# Substitutions in a minibinder against a bacterial PIN family toxin

The target is a bacterial toxin-antitoxin system toxin component of the PIN family.

Target sequence: MRVFFDSNVLLSAALWPHGATAACYRSAVAHEHVIVVSDYVLDEVRRVSERKFPARVGVIEQFLVAMRDFTVQVGTPTKATSEESAVRDEADRPVLRGAKAAGCDFLVTGDRDLLEADIRSPSVLTPAEYVSRYSTD

Starting binder sequence: GEEFFEEFIAEFYRAFARRMRRRSRAARREFRRLFRRLLRQLRSAPDFESRVEAVQRFLFYIYLFMAEQGFPEEDLELLRRFQRRFRRLVRRA

In silico complex, binder last:
Amino acid sequence: MRVFFDSNVLLSAALWPHGATAACYRSAVAHEHVIVVSDYVLDEVRRVSERKFPARVGVIEQFLVAMRDFTVQVGTPTKATSEESAVRDEADRPVLRGAKAAGCDFLVTGDRDLLEADIRSPSVLTPAEYVSRYSTD
Amino acid sequence: GEEFFEEFIAEFYRAFARRMRRRSRAARREFRRLFRRLLRQLRSAPDFESRVEAVQRFLFYIYLFMAEQGFPEEDLELLRRFQRRFRRLVRRA
Repeated sequence: MRVFFDSNVLLSAALWPHGATAACYRSAVAHEHVIVVSDYVLDEVRRVSERKFPARVGVIEQFLVAMRDFTVQVGTPTKATSEESAVRDEADRPVLRGAKAAGCDFLVTGDRDLLEADIRSPSVLTPAEYVSRYSTD
Repeated sequence: GEEFFEEFIAEFYRAFARRMRRRSRAARREFRRLFRRLLRQLRSAPDFESRVEAVQRFLFYIYLFMAEQGFPEEDLELLRRFQRRFRRLVRRA
């Protein structure tokens, strides 16, 4: 299984180790899922961390370093697809595009625009749905 | 050869077993469970790349576990030092 976590899931996992998003990362590792991260998501994480969590940038960067050797980093295709037009927020379209191009089975997000879009592949799940499906006890 | 796996793993265990003594019985039990799982995976791995992957998976999971358990930054930094050291050992092999 290949799983793609969006930028807010990554940020939350780094900042709140007890939270549901951190549990997603533990579940993915325990079930030997391939964790995929795109250049677009990494750039967004860094930009949002500087803007919204300036005192915590060090914590977030340390999480990125810790995940480096285990995760698969991919590029984001520049050409939009017709399917991503179902995603209302244009800023979310590169997230979906990267996940599809990387052949991900799951896109894990709390973003309503991605969750409500009629996307056939990848399967779009909330953090709670992912953890429920792939429990670690 | 590949005896660096055993040396690396022994060194890791000595460093982190000591740090686990200050933690709950449940946390110490989980650490030992994860470590035993790694040893099984290394014994059954079909090739070098599978062994490398098992160690990388283990080290990242231990990072997530330590962060969840509220380990101090110095312990998380020590773990990242082990990650860097393992990467160097793999490059030389």

All structures and outcomes here are computational predictions, not assay measurements.

## Q56->L

The short version for Q56->L: much worse predicted binding than the starting design, which remains the parent. Q56, in binder helix 3, rests against target D69, and the variant has no reliable modelled placement. A purely hydrophobic side chain may be a poor neighbor for that carboxylate.

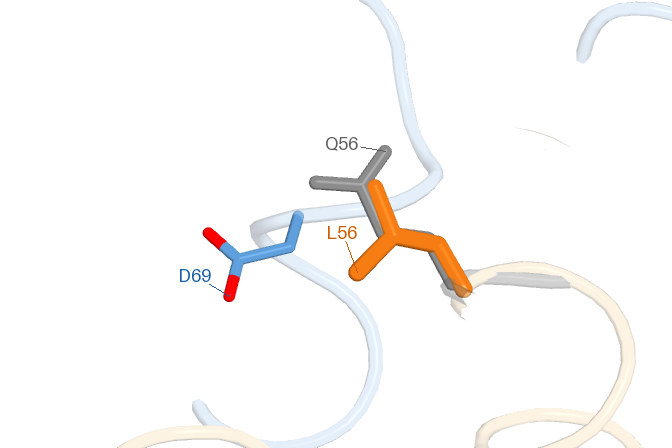
Q56->L beside target D69, with the old side chain gray, the new one orange and target residues blue. The close-ups each come from a single predicted structure, whose polar contacts are dashed; a bond that most other predictions lack is treated as absent in the text.

## G70->D

The predicted consequence of G70->D for complex formation is a gain, and the variant becomes the parent. The binder's loop glycine makes no lasting target contact, whereas aspartate hydrogen-bonds to H18 in a target loop. This polar anchor plausibly outweighs the loss of packing between binder A67 and target P17.

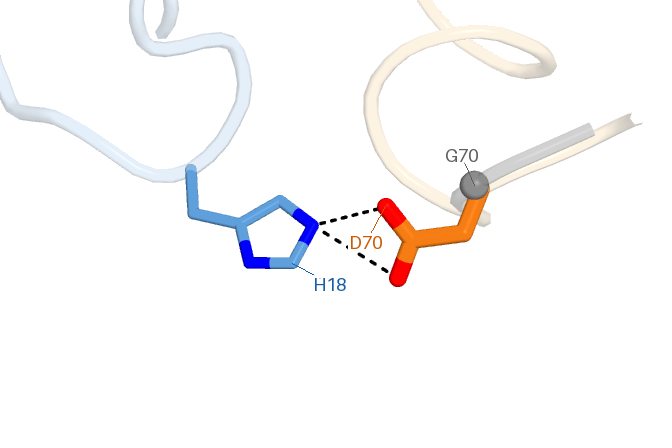
G70->D with target H18.

## Y63->L and L64->Y

Predicted affinity after Y63->L and L64->Y stands far below that of the parent. In binder helix 3, Y63 lies against target F63 and A66, and L64 against target Y25, R26 and F63. The swap preserves composition but leaves the binding mode uncertain, suggesting that shape matters on this surface. Either substitution could be responsible.

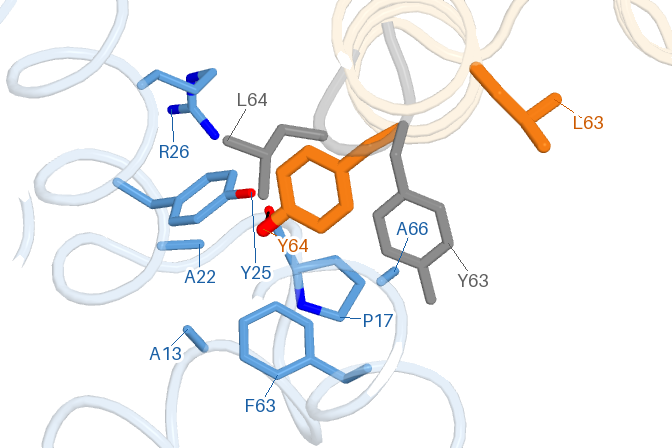
Y63->L and L64->Y with target residues including Y25, R26, F63 and A66.

## Y63->M and A67->K

In short, Y63->M with A67->K is predicted to bind much worse, and no dependable complex emerges. Methionine removes the ring that meets target F63 and A66. Lysine puts a charge in binder helix 3 where alanine only grazes target P17 and H18. Lost aromatic packing or an unpaired charge could each be costly.

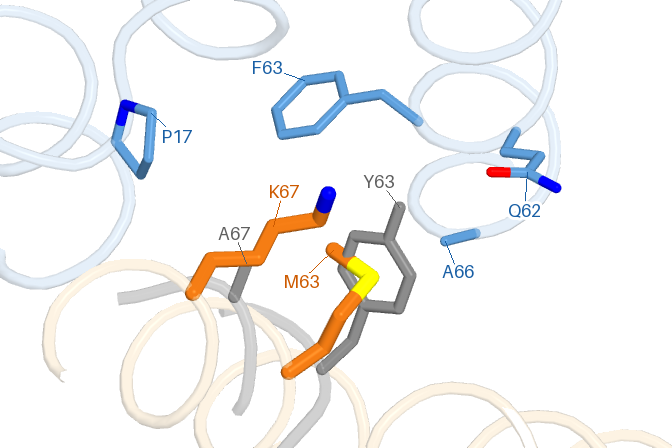
Y63->M and A67->K with target P17, Q62, F63 and A66.

## R57->E and Q83->K

For R57->E with Q83->K, the modelled effect on complex formation is a large loss. R57, in binder helix 3, contacts target V29 and F70 and forms a salt bridge with target E32, which glutamate would be expected to repel. Q83, in binder helix 4, touches target A66 and hydrogen-bonds to its backbone. The variant cannot be placed reliably, and the two effects are not separable.

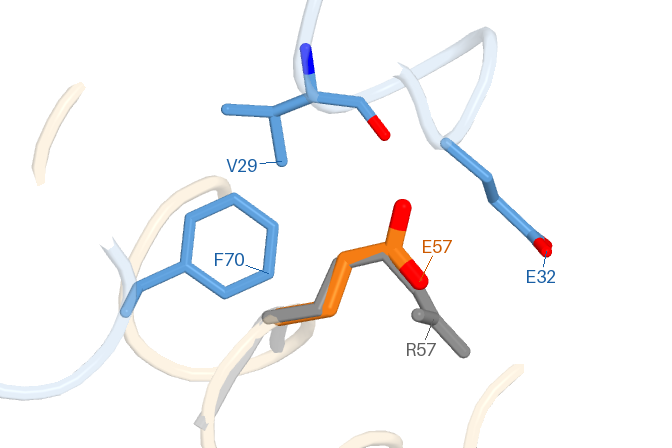
R57->E with target V29, E32 and F70, the variant laid onto the parent's pose.

## E73->D and R87->Y

Computed affinity after E73->D and R87->Y falls far below the parent's. Both sit in binder helix 4. E73 hydrogen-bonds to target Q62, a contact the shorter aspartate does not keep. Tyrosine still touches target D69 and removes R87's like-charge approach to target R68, but gives up the salt bridge with D69. Binder A67 regains contact with target P17, apparently too little to offset two lost polar links.

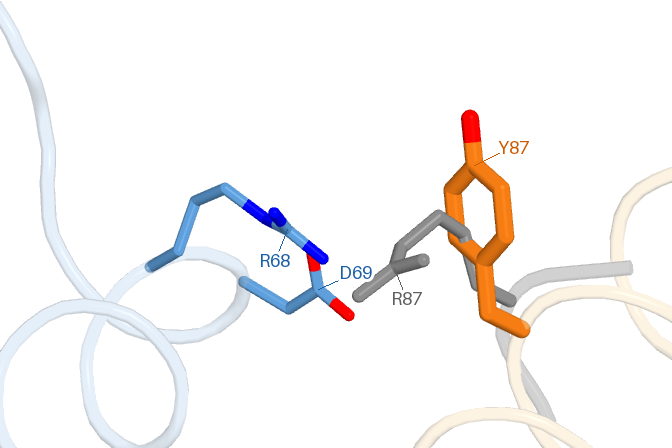
R87->Y with target R68 and D69.

## Q56->N and L64->F

The short version for Q56->N with L64->F: binding is predicted to be much weaker, with no settled position on the target. Asparagine shortens the binder amide next to target D69. Phenylalanine brings a rigid ring to the place leucine occupies among target Y25, R26 and F63. Crowding there is plausible, since the variant carrying L64->Y also fares badly, but neither ring is tested alone.

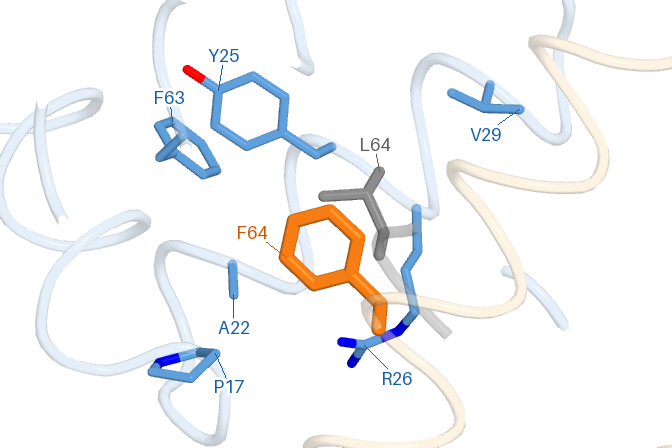
L64->F with target residues including Y25, R26 and F63.

## R80->H and Q83->W

The predicted result of R80->H and Q83->W is a large loss in complex formation. In binder helix 4, R80 reaches target Q62 and V65, while Q83 hydrogen-bonds to the backbone of target A66. Histidine has less reach, and tryptophan replaces a slim amide with a bulky ring. Either could disturb the fit, but the modelled complex is too uncertain to say.

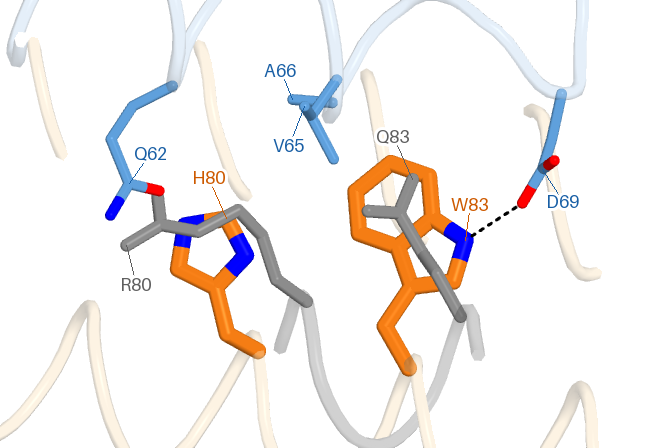
R80->H and Q83->W with target Q62, V65, A66 and D69.

## R57->Y

Expected affinity after R57->Y lies far below that of the parent, and no convincing arrangement is found. Tyrosine could in principle cover target V29 and F70, but cannot replace the salt bridge to target E32. Together with the variant carrying R57->E, this suggests that binder position 57 needs a long, positive side chain.

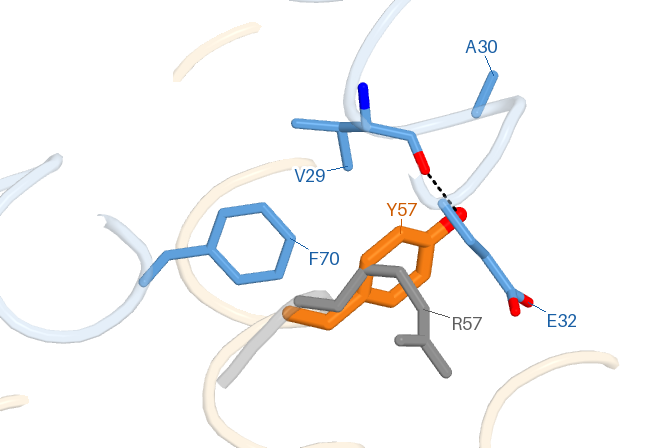
R57->Y with target V29, A30, E32 and F70.

## Y61->F

In brief, Y61->F is predicted to bind much worse, with no trustworthy placement. Y61, in binder helix 3, lies across target R26, V29 and A30. Phenylalanine removes only the hydroxyl, for which no hydrogen bond to the target is seen, so the contacts do not explain the size of the drop.

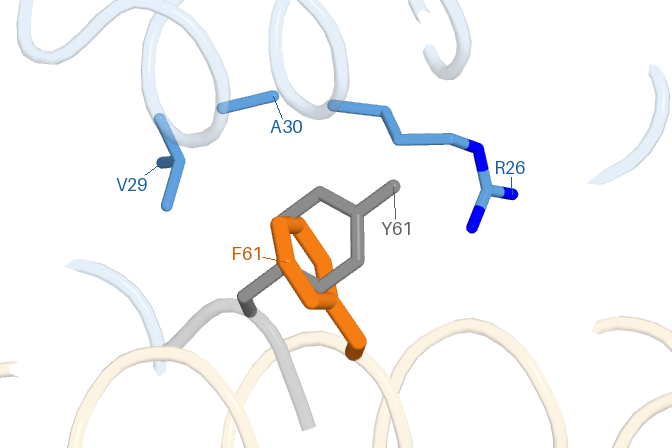
Y61->F with target R26, V29 and A30.

## Q56->N and A67->M

For Q56->N with A67->M, the computed consequence for complex formation is a gain, and this variant becomes the parent. Binder N56 keeps the contact with target D69. Where alanine only brushes target P17 and H18, methionine reaches target A14, P17 and F63. Filling this hydrophobic patch is the likelier source of the gain, though it is not isolated. The tolerance of N56 here also points to L64->F as the problem in their earlier pairing.

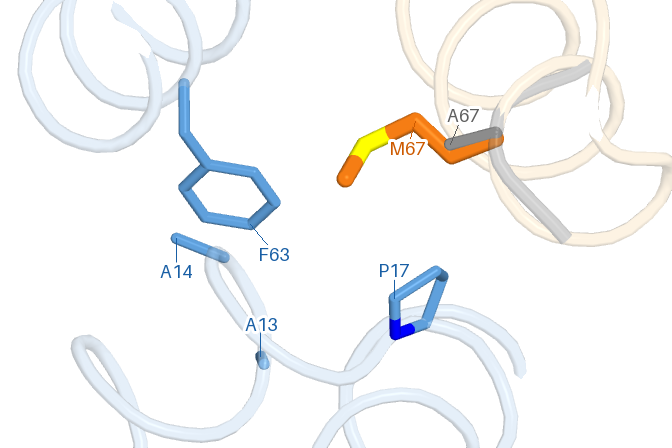
A67->M with target A13, A14, P17 and F63.

## Y61->R

Predicted affinity after Y61->R stands below that of the parent. Arginine keeps contact with target R26 and V29 but not A30, and binder M67 loses target A14 and F63. Binder E68 gains a salt bridge with target R26, and binder N56 a hydrogen bond to the backbone of target D69. The lost nonpolar packing appears to count for more.

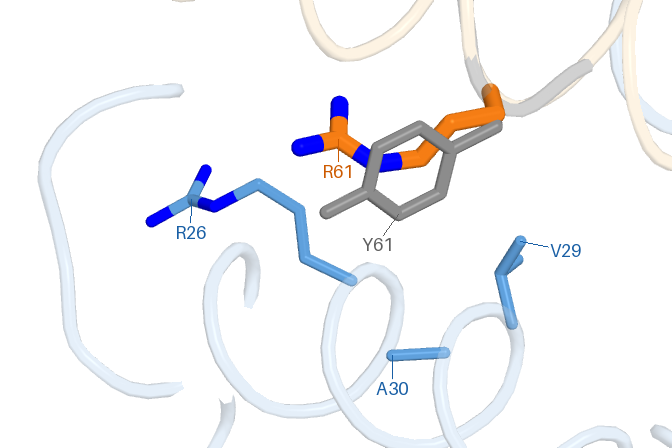
Y61->R with target R26, V29 and A30.

## R37->I and M67->L

The short version for R37->I with M67->L: much worse predicted binding. R37, in binder helix 2, forms a salt bridge with target E32 and a hydrogen bond to the backbone of target A30; isoleucine keeps neither. The shorter leucine holds target P17 and F63 but misses A14.

Binder E68 also stops packing against target R26, and binder R80 loses a hydrogen bond to target Q62, while binder N56 gains one to the backbone of target D69. Both substitutions remove contacts, so either may contribute.

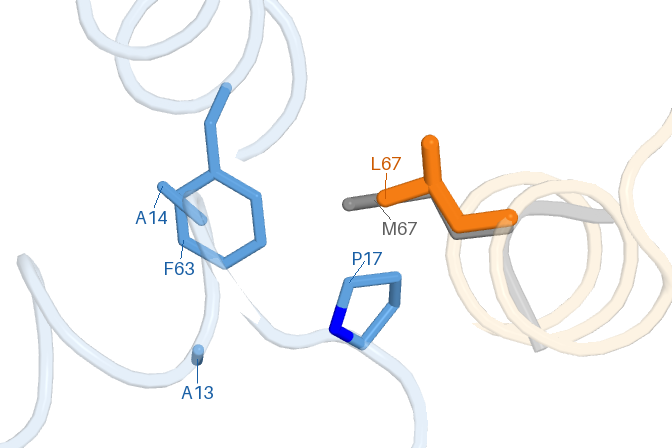
M67->L with target A13, A14, P17 and F63.

## E53->H and R80->L

The modelled effect of E53->H and R80->L on complex formation is a gain, and both carry forward into the parent. In binder helix 3, E53 has no consistent target partner, whereas histidine settles against target F70. Leucine gives up R80's hydrogen bond to target Q62 but packs against both Q62 and A66.

Binder Y63 now touches and hydrogen-bonds to target Q62, and binder R57 adds a hydrogen bond to the backbone of target V29. A closer overall fit may explain the gain, which cannot be assigned to one substitution.

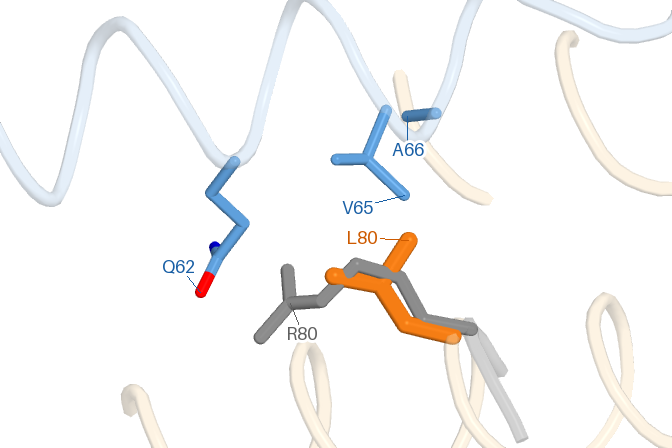
R80->L with target Q62, V65 and A66.

## Y61->R and L76->I

Computed affinity after Y61->R and L76->I is about level with that of the parent, which is retained. Binder R61 again misses target A30, and here sits close to the like charge of target R26. As before, binder M67 loses target A14 and F63, while binder E68 pairs with target R26.

In binder helix 4, isoleucine packs against target Q62, which L76 hardly reaches. This may offset the cost of arginine, but the parent also differs from that of the earlier Y61->R trial.

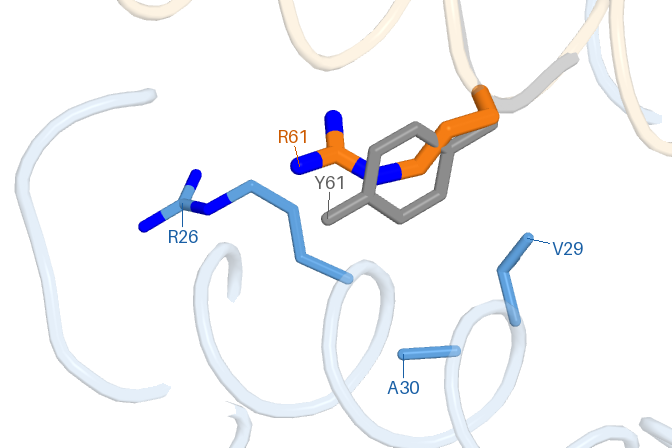
Y61->R with target R26, V29 and A30.

## L64->S and E77->N

In short, L64->S with E77->N is expected to bind much worse, leaving no well-defined complex. Small, polar serine cannot fill leucine's place among target Y25, R26 and F63. E77, in binder helix 4, has only marginal contact with target Q62, so lost packing at position 64 is the more plausible cause, though it is not isolated.

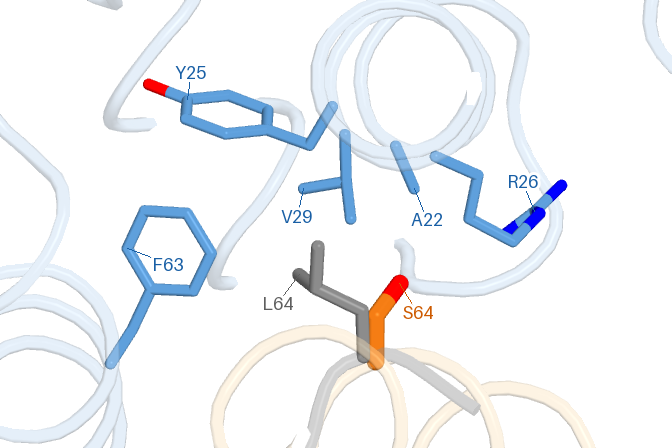
L64->S with target residues including Y25, R26 and F63.

## E68->K

E68->K makes essentially no predicted difference to complex formation, and the parent is retained. E68, in binder helix 3, packs against target R26 and hydrogen-bonds through its own backbone to target H18. Lysine keeps the packing, loses that bond and brings a positive charge near R26. These apparent penalties barely register, suggesting that charge here matters little.

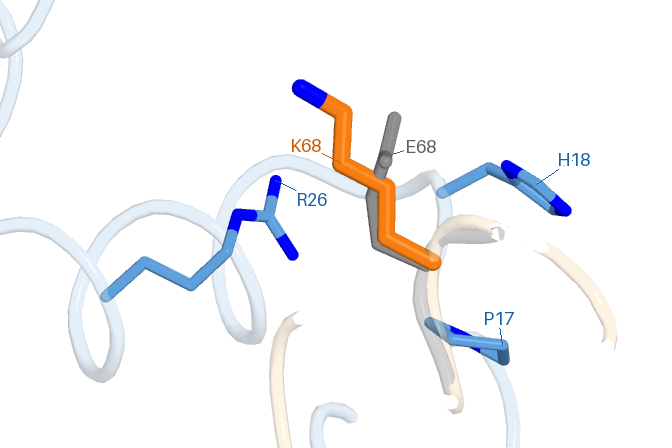
E68->K with target P17, H18 and R26.

## The resulting design

The best design carries E53->H, Q56->N, A67->M, G70->D and R80->L. It is predicted to bind far better than the starting design, and its interface is modelled with confidence.

Final binder sequence: GEEFFEEFIAEFYRAFARRMRRRSRAARREFRRLFRRLLRQLRSAPDFESRVHAVNRFLFYIYLFMMEQDFPEEDLELLLRFQRRFRRLVRRA

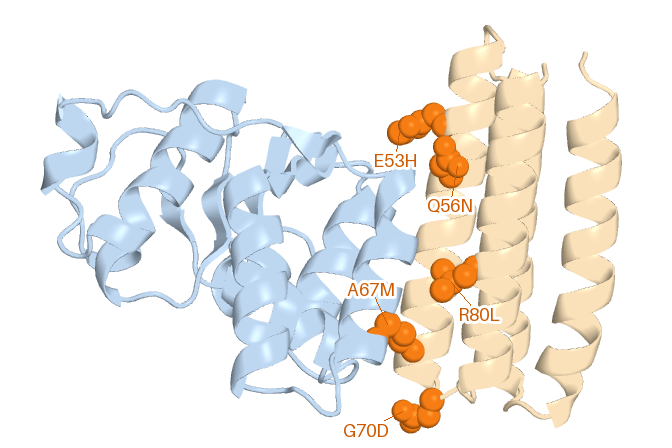
The whole final complex, with the target pale blue, the binder pale orange and side chains that differ from the start as orange spheres.

## What the predictions favor

The predictions favor a close-fitting, largely nonpolar face on binder helix 3. Binder F60, never varied, contacts target Y25, V29, A66, M67 and F70. Around it, the preferred binder residues are tyrosine at 61 and 63, leucine at 64, and a long hydrophobic side chain at 67 that reaches target A14, P17 and F63. Binder H53 and L80, favored as a pair, extend the packing to target F70, Q62 and A66.

Around this core, the favored design uses matched polar partners. Binder R37 and R57 face target E32, binder D70 meets target H18, binder Q83 bonds to the backbone of target A66, and binder N56 and R87 engage target D69. Binder position 68 tolerates either charge.

The predictions argue against leucine at binder position 56, loss of arginine at 57, and phenylalanine or arginine at 61. With less certainty, because the substitutions come in pairs, they also discourage rings or serine at 64, loss of the ring at 63, lysine or leucine at 67, and removal of the polar side chains at 37, 83 and 87.